The target is a DUF982 domain-containing protein from Mesorhizobium.

Target sequence: MDAEEFGSPIFVKRAPYIVQEIASLADAIDFLSDWPEDQRDLIHQTALQACYDAEDGHKPLSAAHHAFIDFARQVAILEDPISAMQWIAACKKRRA

Starting minibinder sequence: PLSPEEQKERRKRIRAAVKRRLRHLKVMMEQAALLADLLSEKERKEIGSYLIRELKKILELAKQ

Folding the sequences together gives this model.
């Protein structure tokens, strides 16, 4: 069990109408590590470093959570958690 | 150059990352399938291209 789960999951858009849940430190590191290199600026570096510092025990998990949210907001992919959960629930009902 | 212990840990991390990415891809594909009737041709192409790119990244990671 090397993944630590966030107290509240973060939801990000990946494509039109496609939402991904970022529920853990591992999910966040995966996401930030996949971000295009030519778009990695200071806020991306800050978020990735906060996630690694939390993984190493040098920072609390909440610091990584906040830094990831700041990154997601800055790059305009942050979804409202209530809207995202409602969307996911609607998708689970299957079309008739 | 990595030690044998470091190589084993790297391989373990890569396997875990591949599994996580496949899980996320599966969920996103399920969302796309449920949207099929609601999407424009442009949106379908955009989503399809994104999913194919994600799969290619997973396959490249799995080679390591």
């Amino acid at each position: 069990m090397d993944a630590e789960e966030f107290g509240s999951p973060i939801f990000v858009k990946r494509a039109p109408y496609i939402v991904q849940e970022i529920a853990s430190l591992a999910d966040a590191i995966d996401f930030l590590s996949d971000w295009p290199e030519d778009q990695r600026d200071l806020i991306h570096q800050t978020a990735l470093q906060a996630c690694y510092d939390a993984e190493d025990g040098h920072k609390p998990l909440s610091a990584a959570h906040h830094a990831f949210i700041d990154f997601a907001r800055q790059v305009a992919i942050l979804e409202d958690p209530i809207s995202a959960m409602q969307w996911i629930a609607a998708c689970k009902k299957r079309r008739a | 150059p990595l030690s044998p212990e470091e190589q084993k840990e790297r391989r373990k991390r890569i396997r875990a990352a591949v599994k996580r990415r496949l899980r996320h891809l599966k969920v996103m594909m399920e969302q796309a399938a449920l949207l099929a009737d609601l999407l424009s041709e442009k949106e379908r192409k955009e989503i399809g291209s994104y999913l194919i790119r994600e799969l290619k990244k997973i396959l490249e990671l799995a080679k390591q």

All structures and binding changes described here are computed, not measured.

The binder mutation H24->N is predicted to leave binding about where it starts. On the binder's first helix, H24 rests against target Q20 and hydrogen-bonds to target D27, whereas asparagine only grazes both. Those particular contacts appear dispensable when asparagine takes over, and the starting design remains the running best.

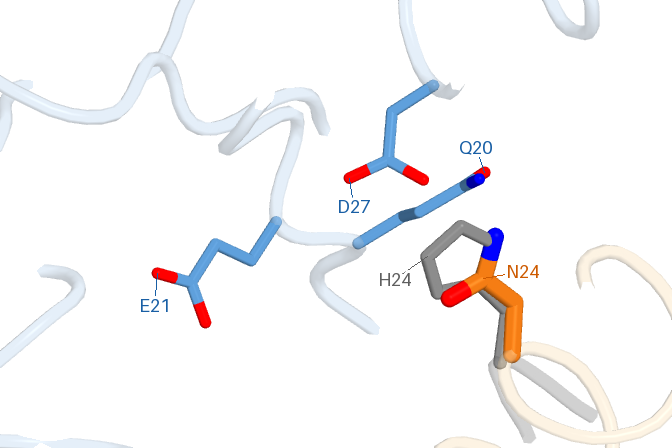
H24->N beside target Q20, E21 and D27, with the old side chain gray, the new one orange and target residues blue. The close-ups each come from a single predicted structure, whose polar contacts are dashed; the text counts only contacts that most of the models share.

Q31->Y, further along the same helix, is predicted to weaken binding greatly. Glutamine lies against target I18 and hydrogen-bonds to the backbone of target V19, both in a strand. The tyrosine design has no reliable placement on the target, so a poor fit of the ring is only an inference.

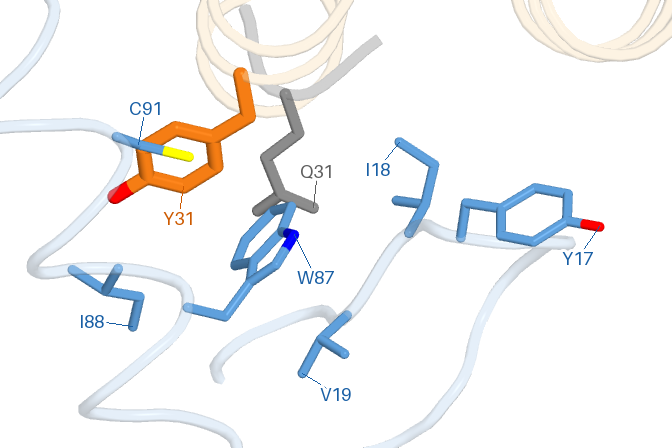
Q31->Y among target Y17, I18, V19 and W87.

On the second helix, E43->S makes no appreciable difference to predicted binding. Glutamate only brushes target Y17, and serine makes no lasting contact. Binder Q31 picks up contacts with target V19 and W87 without evident benefit, and the mutation is not kept.

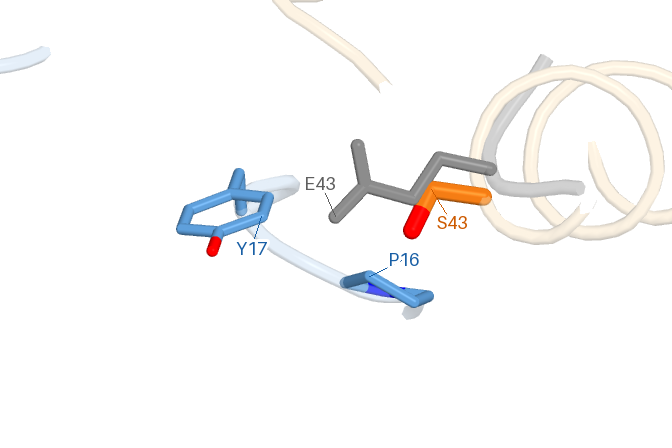
E43->S near target P16 and Y17.

H24->R is predicted to weaken binding. Arginine still leans on target Q20, but trades the hydrogen bond to target D27 for a salt bridge with target D34. The longer side chain may suit this spot less well, despite its complementary charge.

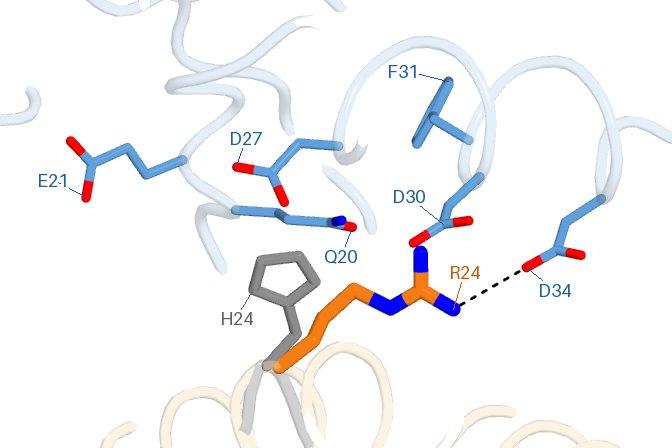
H24->R with target Q20, D27 and D34.

With Q31->P, predicted binding weakens sharply. Proline cannot supply glutamine's hydrogen bond to the target V19 backbone, and it tends to distort helices. Either could matter, but the modelled complex is too uncertain to tell.

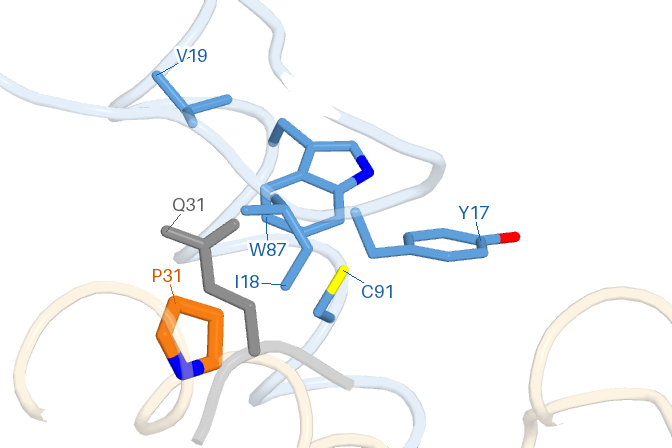
Q31->P beside target I18 and V19.

R20->Q, on the first helix, is also expected to weaken binding greatly. Arginine sits against A26 of a target helix and forms a salt bridge with target D30. No dependable arrangement emerges for the glutamine design, though losing the positive charge is a plausible cause.

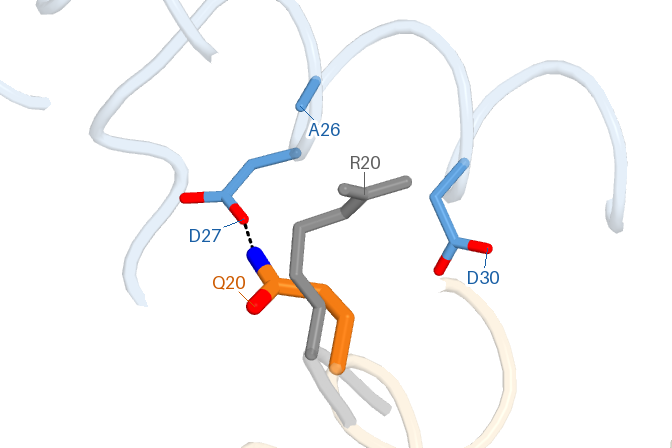
R20->Q facing target A26, D27 and D30.

The Q31->W design is predicted to bind far more weakly than the running best. Its position on the target is unresolved. A bulky indole may be unable to reproduce glutamine's fit against target I18 and the V19 backbone.

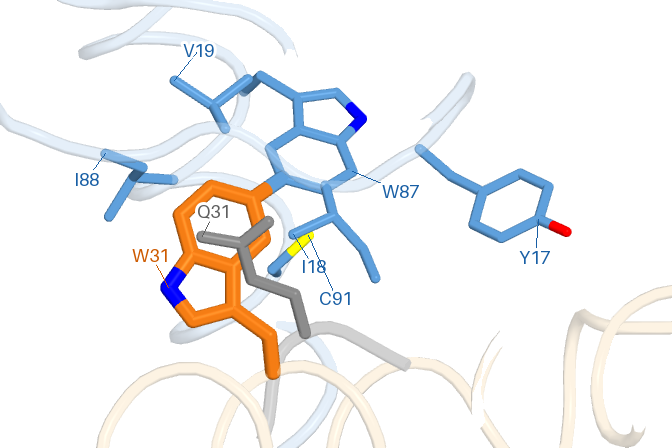
Q31->W among target I18, V19, W87 and C91.

R20->A weakens predicted binding. A methyl group offers neither the reach of arginine along target A26 nor its charge for target D30. This fits the glutamine result, although here too there is no trustworthy complex to inspect.

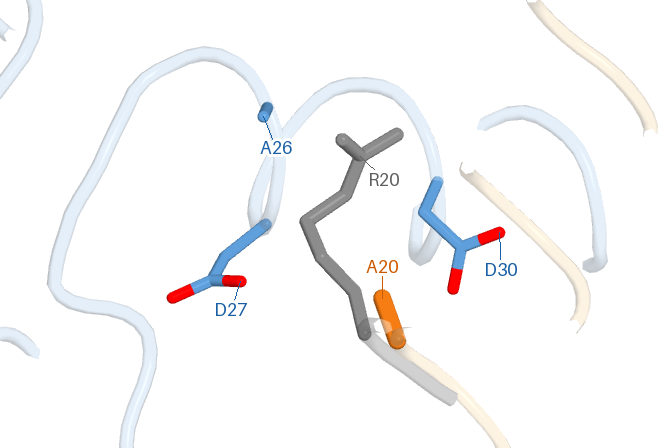
R20->A opposite target A26, D27 and D30.

Y50->E, on the second helix, is predicted to strengthen binding greatly. Tyrosine touches target R14 and A15 and hydrogen-bonds to R14. Glutamate keeps both neighbors and makes a salt bridge with R14, suggesting that this arginine prefers a charged partner. Elsewhere, binder L34 gains contact with target W87 and binder K57 pairs with target D34, while binder R21 lets go of target D30. This design becomes the running best.

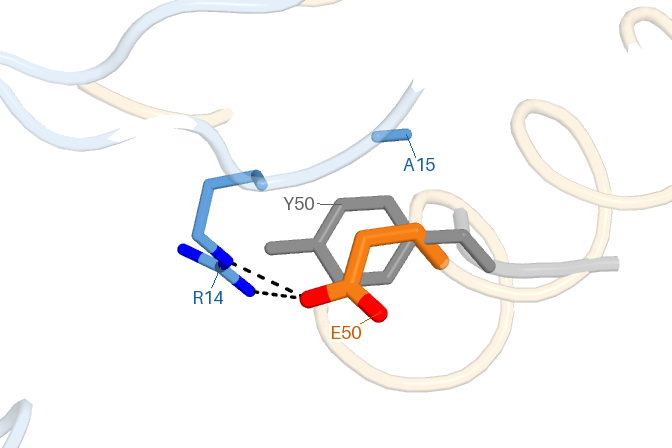
Y50->E beside target R14 and A15.

With E50 carried forward, Q31->M leaves predicted binding essentially unchanged. In the running best, glutamine contacts target I18, W87 and C91 and bonds to the V19 backbone. Methionine retains only the I18 and W87 contacts. Nearby, binder L34 shifts from target W87 toward R94 and R95, and binder E30 loses its salt bridge to that R95. A flexible, nonpolar side chain can apparently do without the hydrogen bond, but glutamine stays.

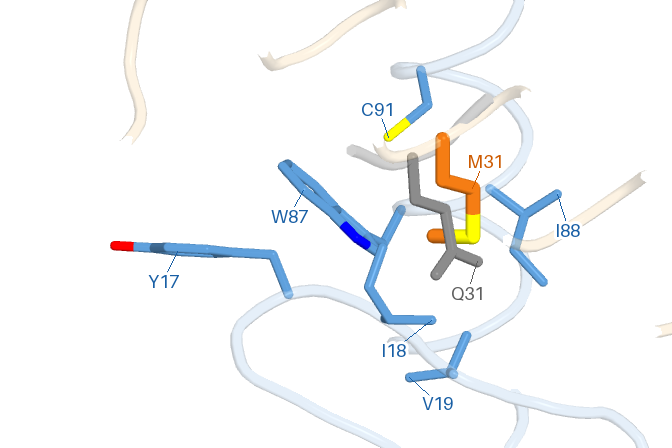
Q31->M among target I18, V19, W87 and C91.

R13->V has little effect on computed binding. Neither side chain holds a steady contact with the target from this early part of the first helix, which probably explains the indifference. The mutation is not carried forward.

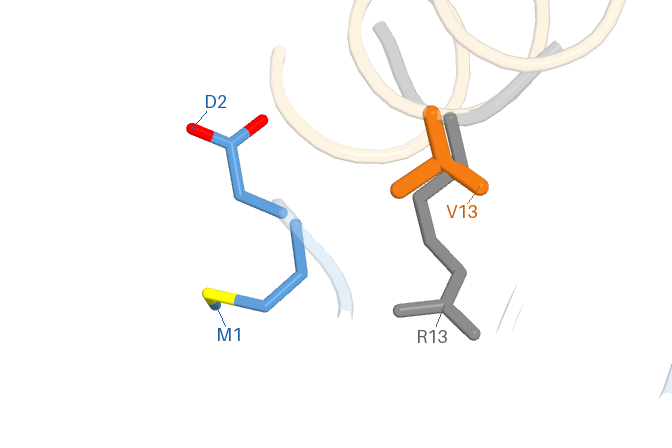
R13->V with target M1 and D2.

Q31->W, now in the design carrying E50, is again predicted to weaken binding severely. Tryptophan lies against target I18, W87, I88 and C91 but lacks the bond to the V19 backbone. Binder H24 also loses its bond to target D27, and binder E30 its pairing with target R95, while other contacts form. Since methionine gives up the V19 bond at no clear cost, the rigid bulk of the ring is the likelier problem.

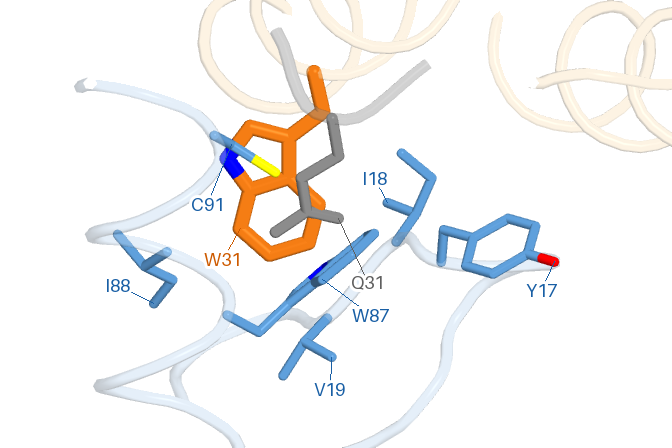
Q31->W surrounded by target I18, V19, W87, I88 and C91.

Predicted binding holds steady with E30->D. Both acids reach from the first helix to target R95 and form a salt bridge, so the shorter side chain seems sufficient. The running best keeps glutamate.

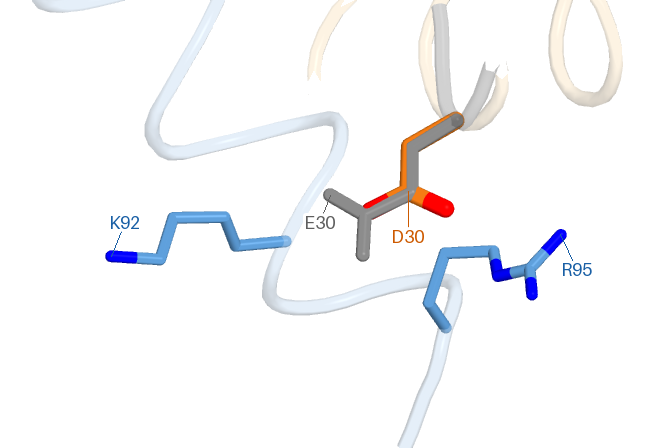
E30->D near target K92 and R95.

R20->I is predicted to weaken binding by a wide margin. Isoleucine only skims target A26 and D27, and this position loses its salt bridge to target D30. Binder R21 pairs with D30 instead, without rescuing the design. Together with glutamine and alanine, this points to a need for a long, positive side chain at binder position 20.

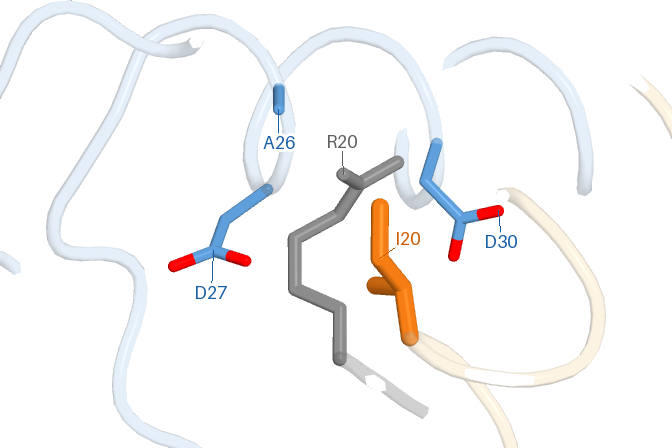
R20->I facing target A26, D27 and D30.

The mutation Q31->R weakens modelled binding. Arginine keeps target I18 and W87 as neighbors and adds Y17, but leaves C91, and its hydrogen bond goes to the backbone of target Y17 instead of V19. A charge may be poorly accommodated in these largely nonpolar surroundings.

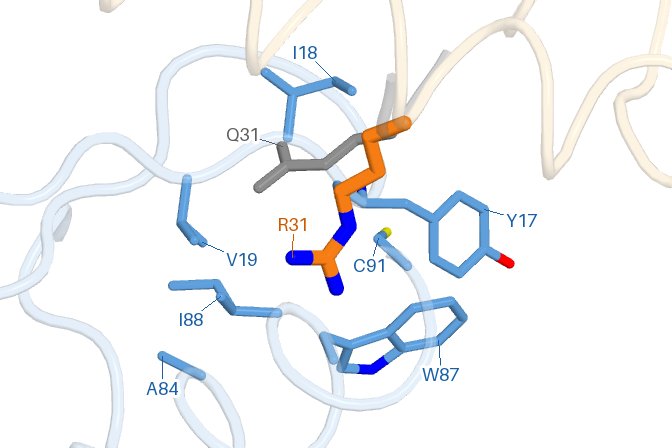
Q31->R among target Y17, I18, V19 and W87.

For H24->G, the prediction is weaker binding. Glycine gives up the contacts with target Q20 and D27. Salt bridges from binder E30 to target R95 and binder K57 to target D34 also disappear, though binder R20 gains one with target D27. Because asparagine is tolerated with little contact, glycine's tendency to loosen a helix may matter more than the missing imidazole.

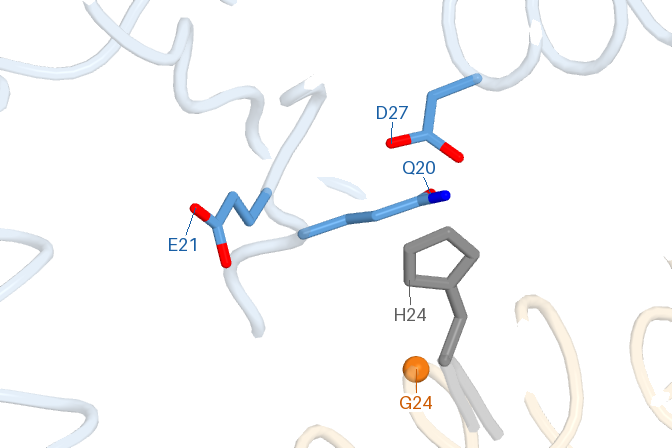
H24->G beside target Q20, E21 and D27.

E54->S, on the second helix, is predicted to strengthen binding. Glutamate forms a salt bridge with target R14 but also sits near the negative charge of target D34, while serine hardly reaches R14. Binder R21 regains target D30, and binder R53 bonds to the target D34 backbone as binder K57 loses its salt bridge there. Relief of repulsion plausibly outweighs the lost pairings, particularly with binder E50 already serving R14. S54 joins E50 in the running best.

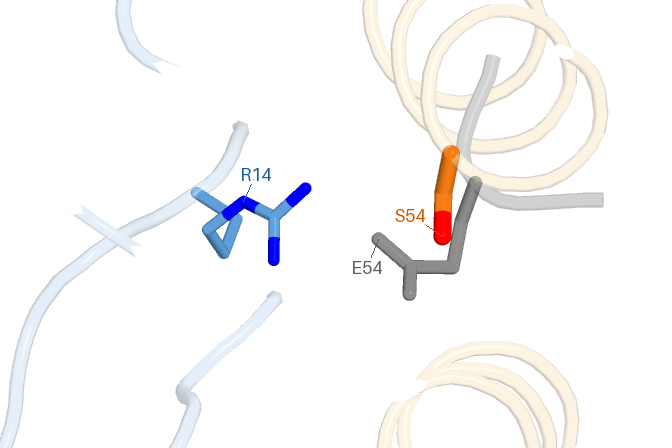
E54->S next to target R14.

L35->I, near the end of the first helix, strengthens predicted binding. Both side chains nestle against target Y17 and W87, so the contacts do not readily explain the gain, though the different branching may fit these rings better. Binder L34 gains a backbone hydrogen bond to target R94, and binder K26 no longer sits near the like charge of target R95, while binder E30 and Q31 lose some packing. The mutation is kept.

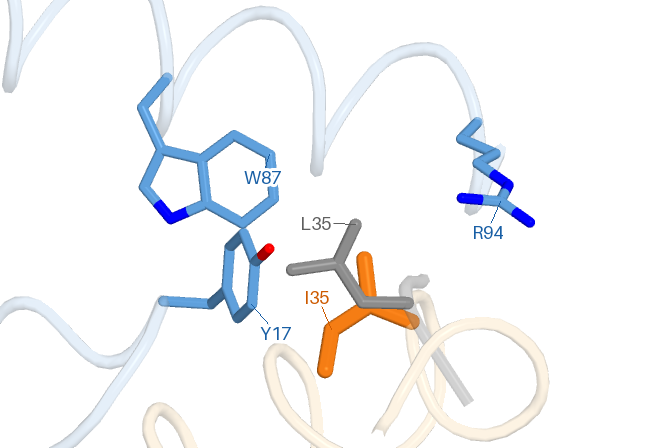
L35->I with target Y17, W87 and R94.

The best design overall is L35->I/Y50->E/E54->S, which is predicted to bind far more strongly than the start and has a confidently modelled interface.

Its sequence: PLSPEEQKERRKRIRAAVKRRLRHLKVMMEQAALIADLLSEKERKEIGSELIRSLKKILELAKQ

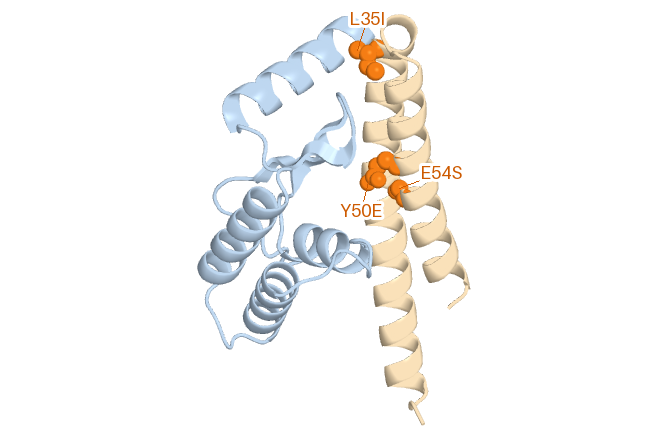
The whole final complex, with the target pale blue, the binder pale orange and the side chains of L35->I/Y50->E/E54->S as orange spheres.

The predictions favor a binder that matches the target's charges locally. The acidic target helix bearing D27, D30 and D34 is met by binder R20, R21 and R23. Of these only R20 is varied, and every replacement weakens predicted binding. Target R14 is better served by glutamate than tyrosine at binder position 50, whereas position 54, close to target D34, does better with a small neutral serine than with an acid.

They also favor nonpolar cover over target P16, Y17, I18, W87 and C91, supplied by binder M28, L34, I35, L39 and I47, with isoleucine preferred to leucine at 35. Binder position 31 suits a flexible, uncharged side chain such as glutamine or methionine, and position 24 accepts histidine or asparagine. The substitutions tried at binder positions 13, 30 and 43 make little difference. On these predictions, the things to avoid in the binder are aromatic rings, proline or arginine at 31, glycine or arginine at 24, and loss of the arginine at 20.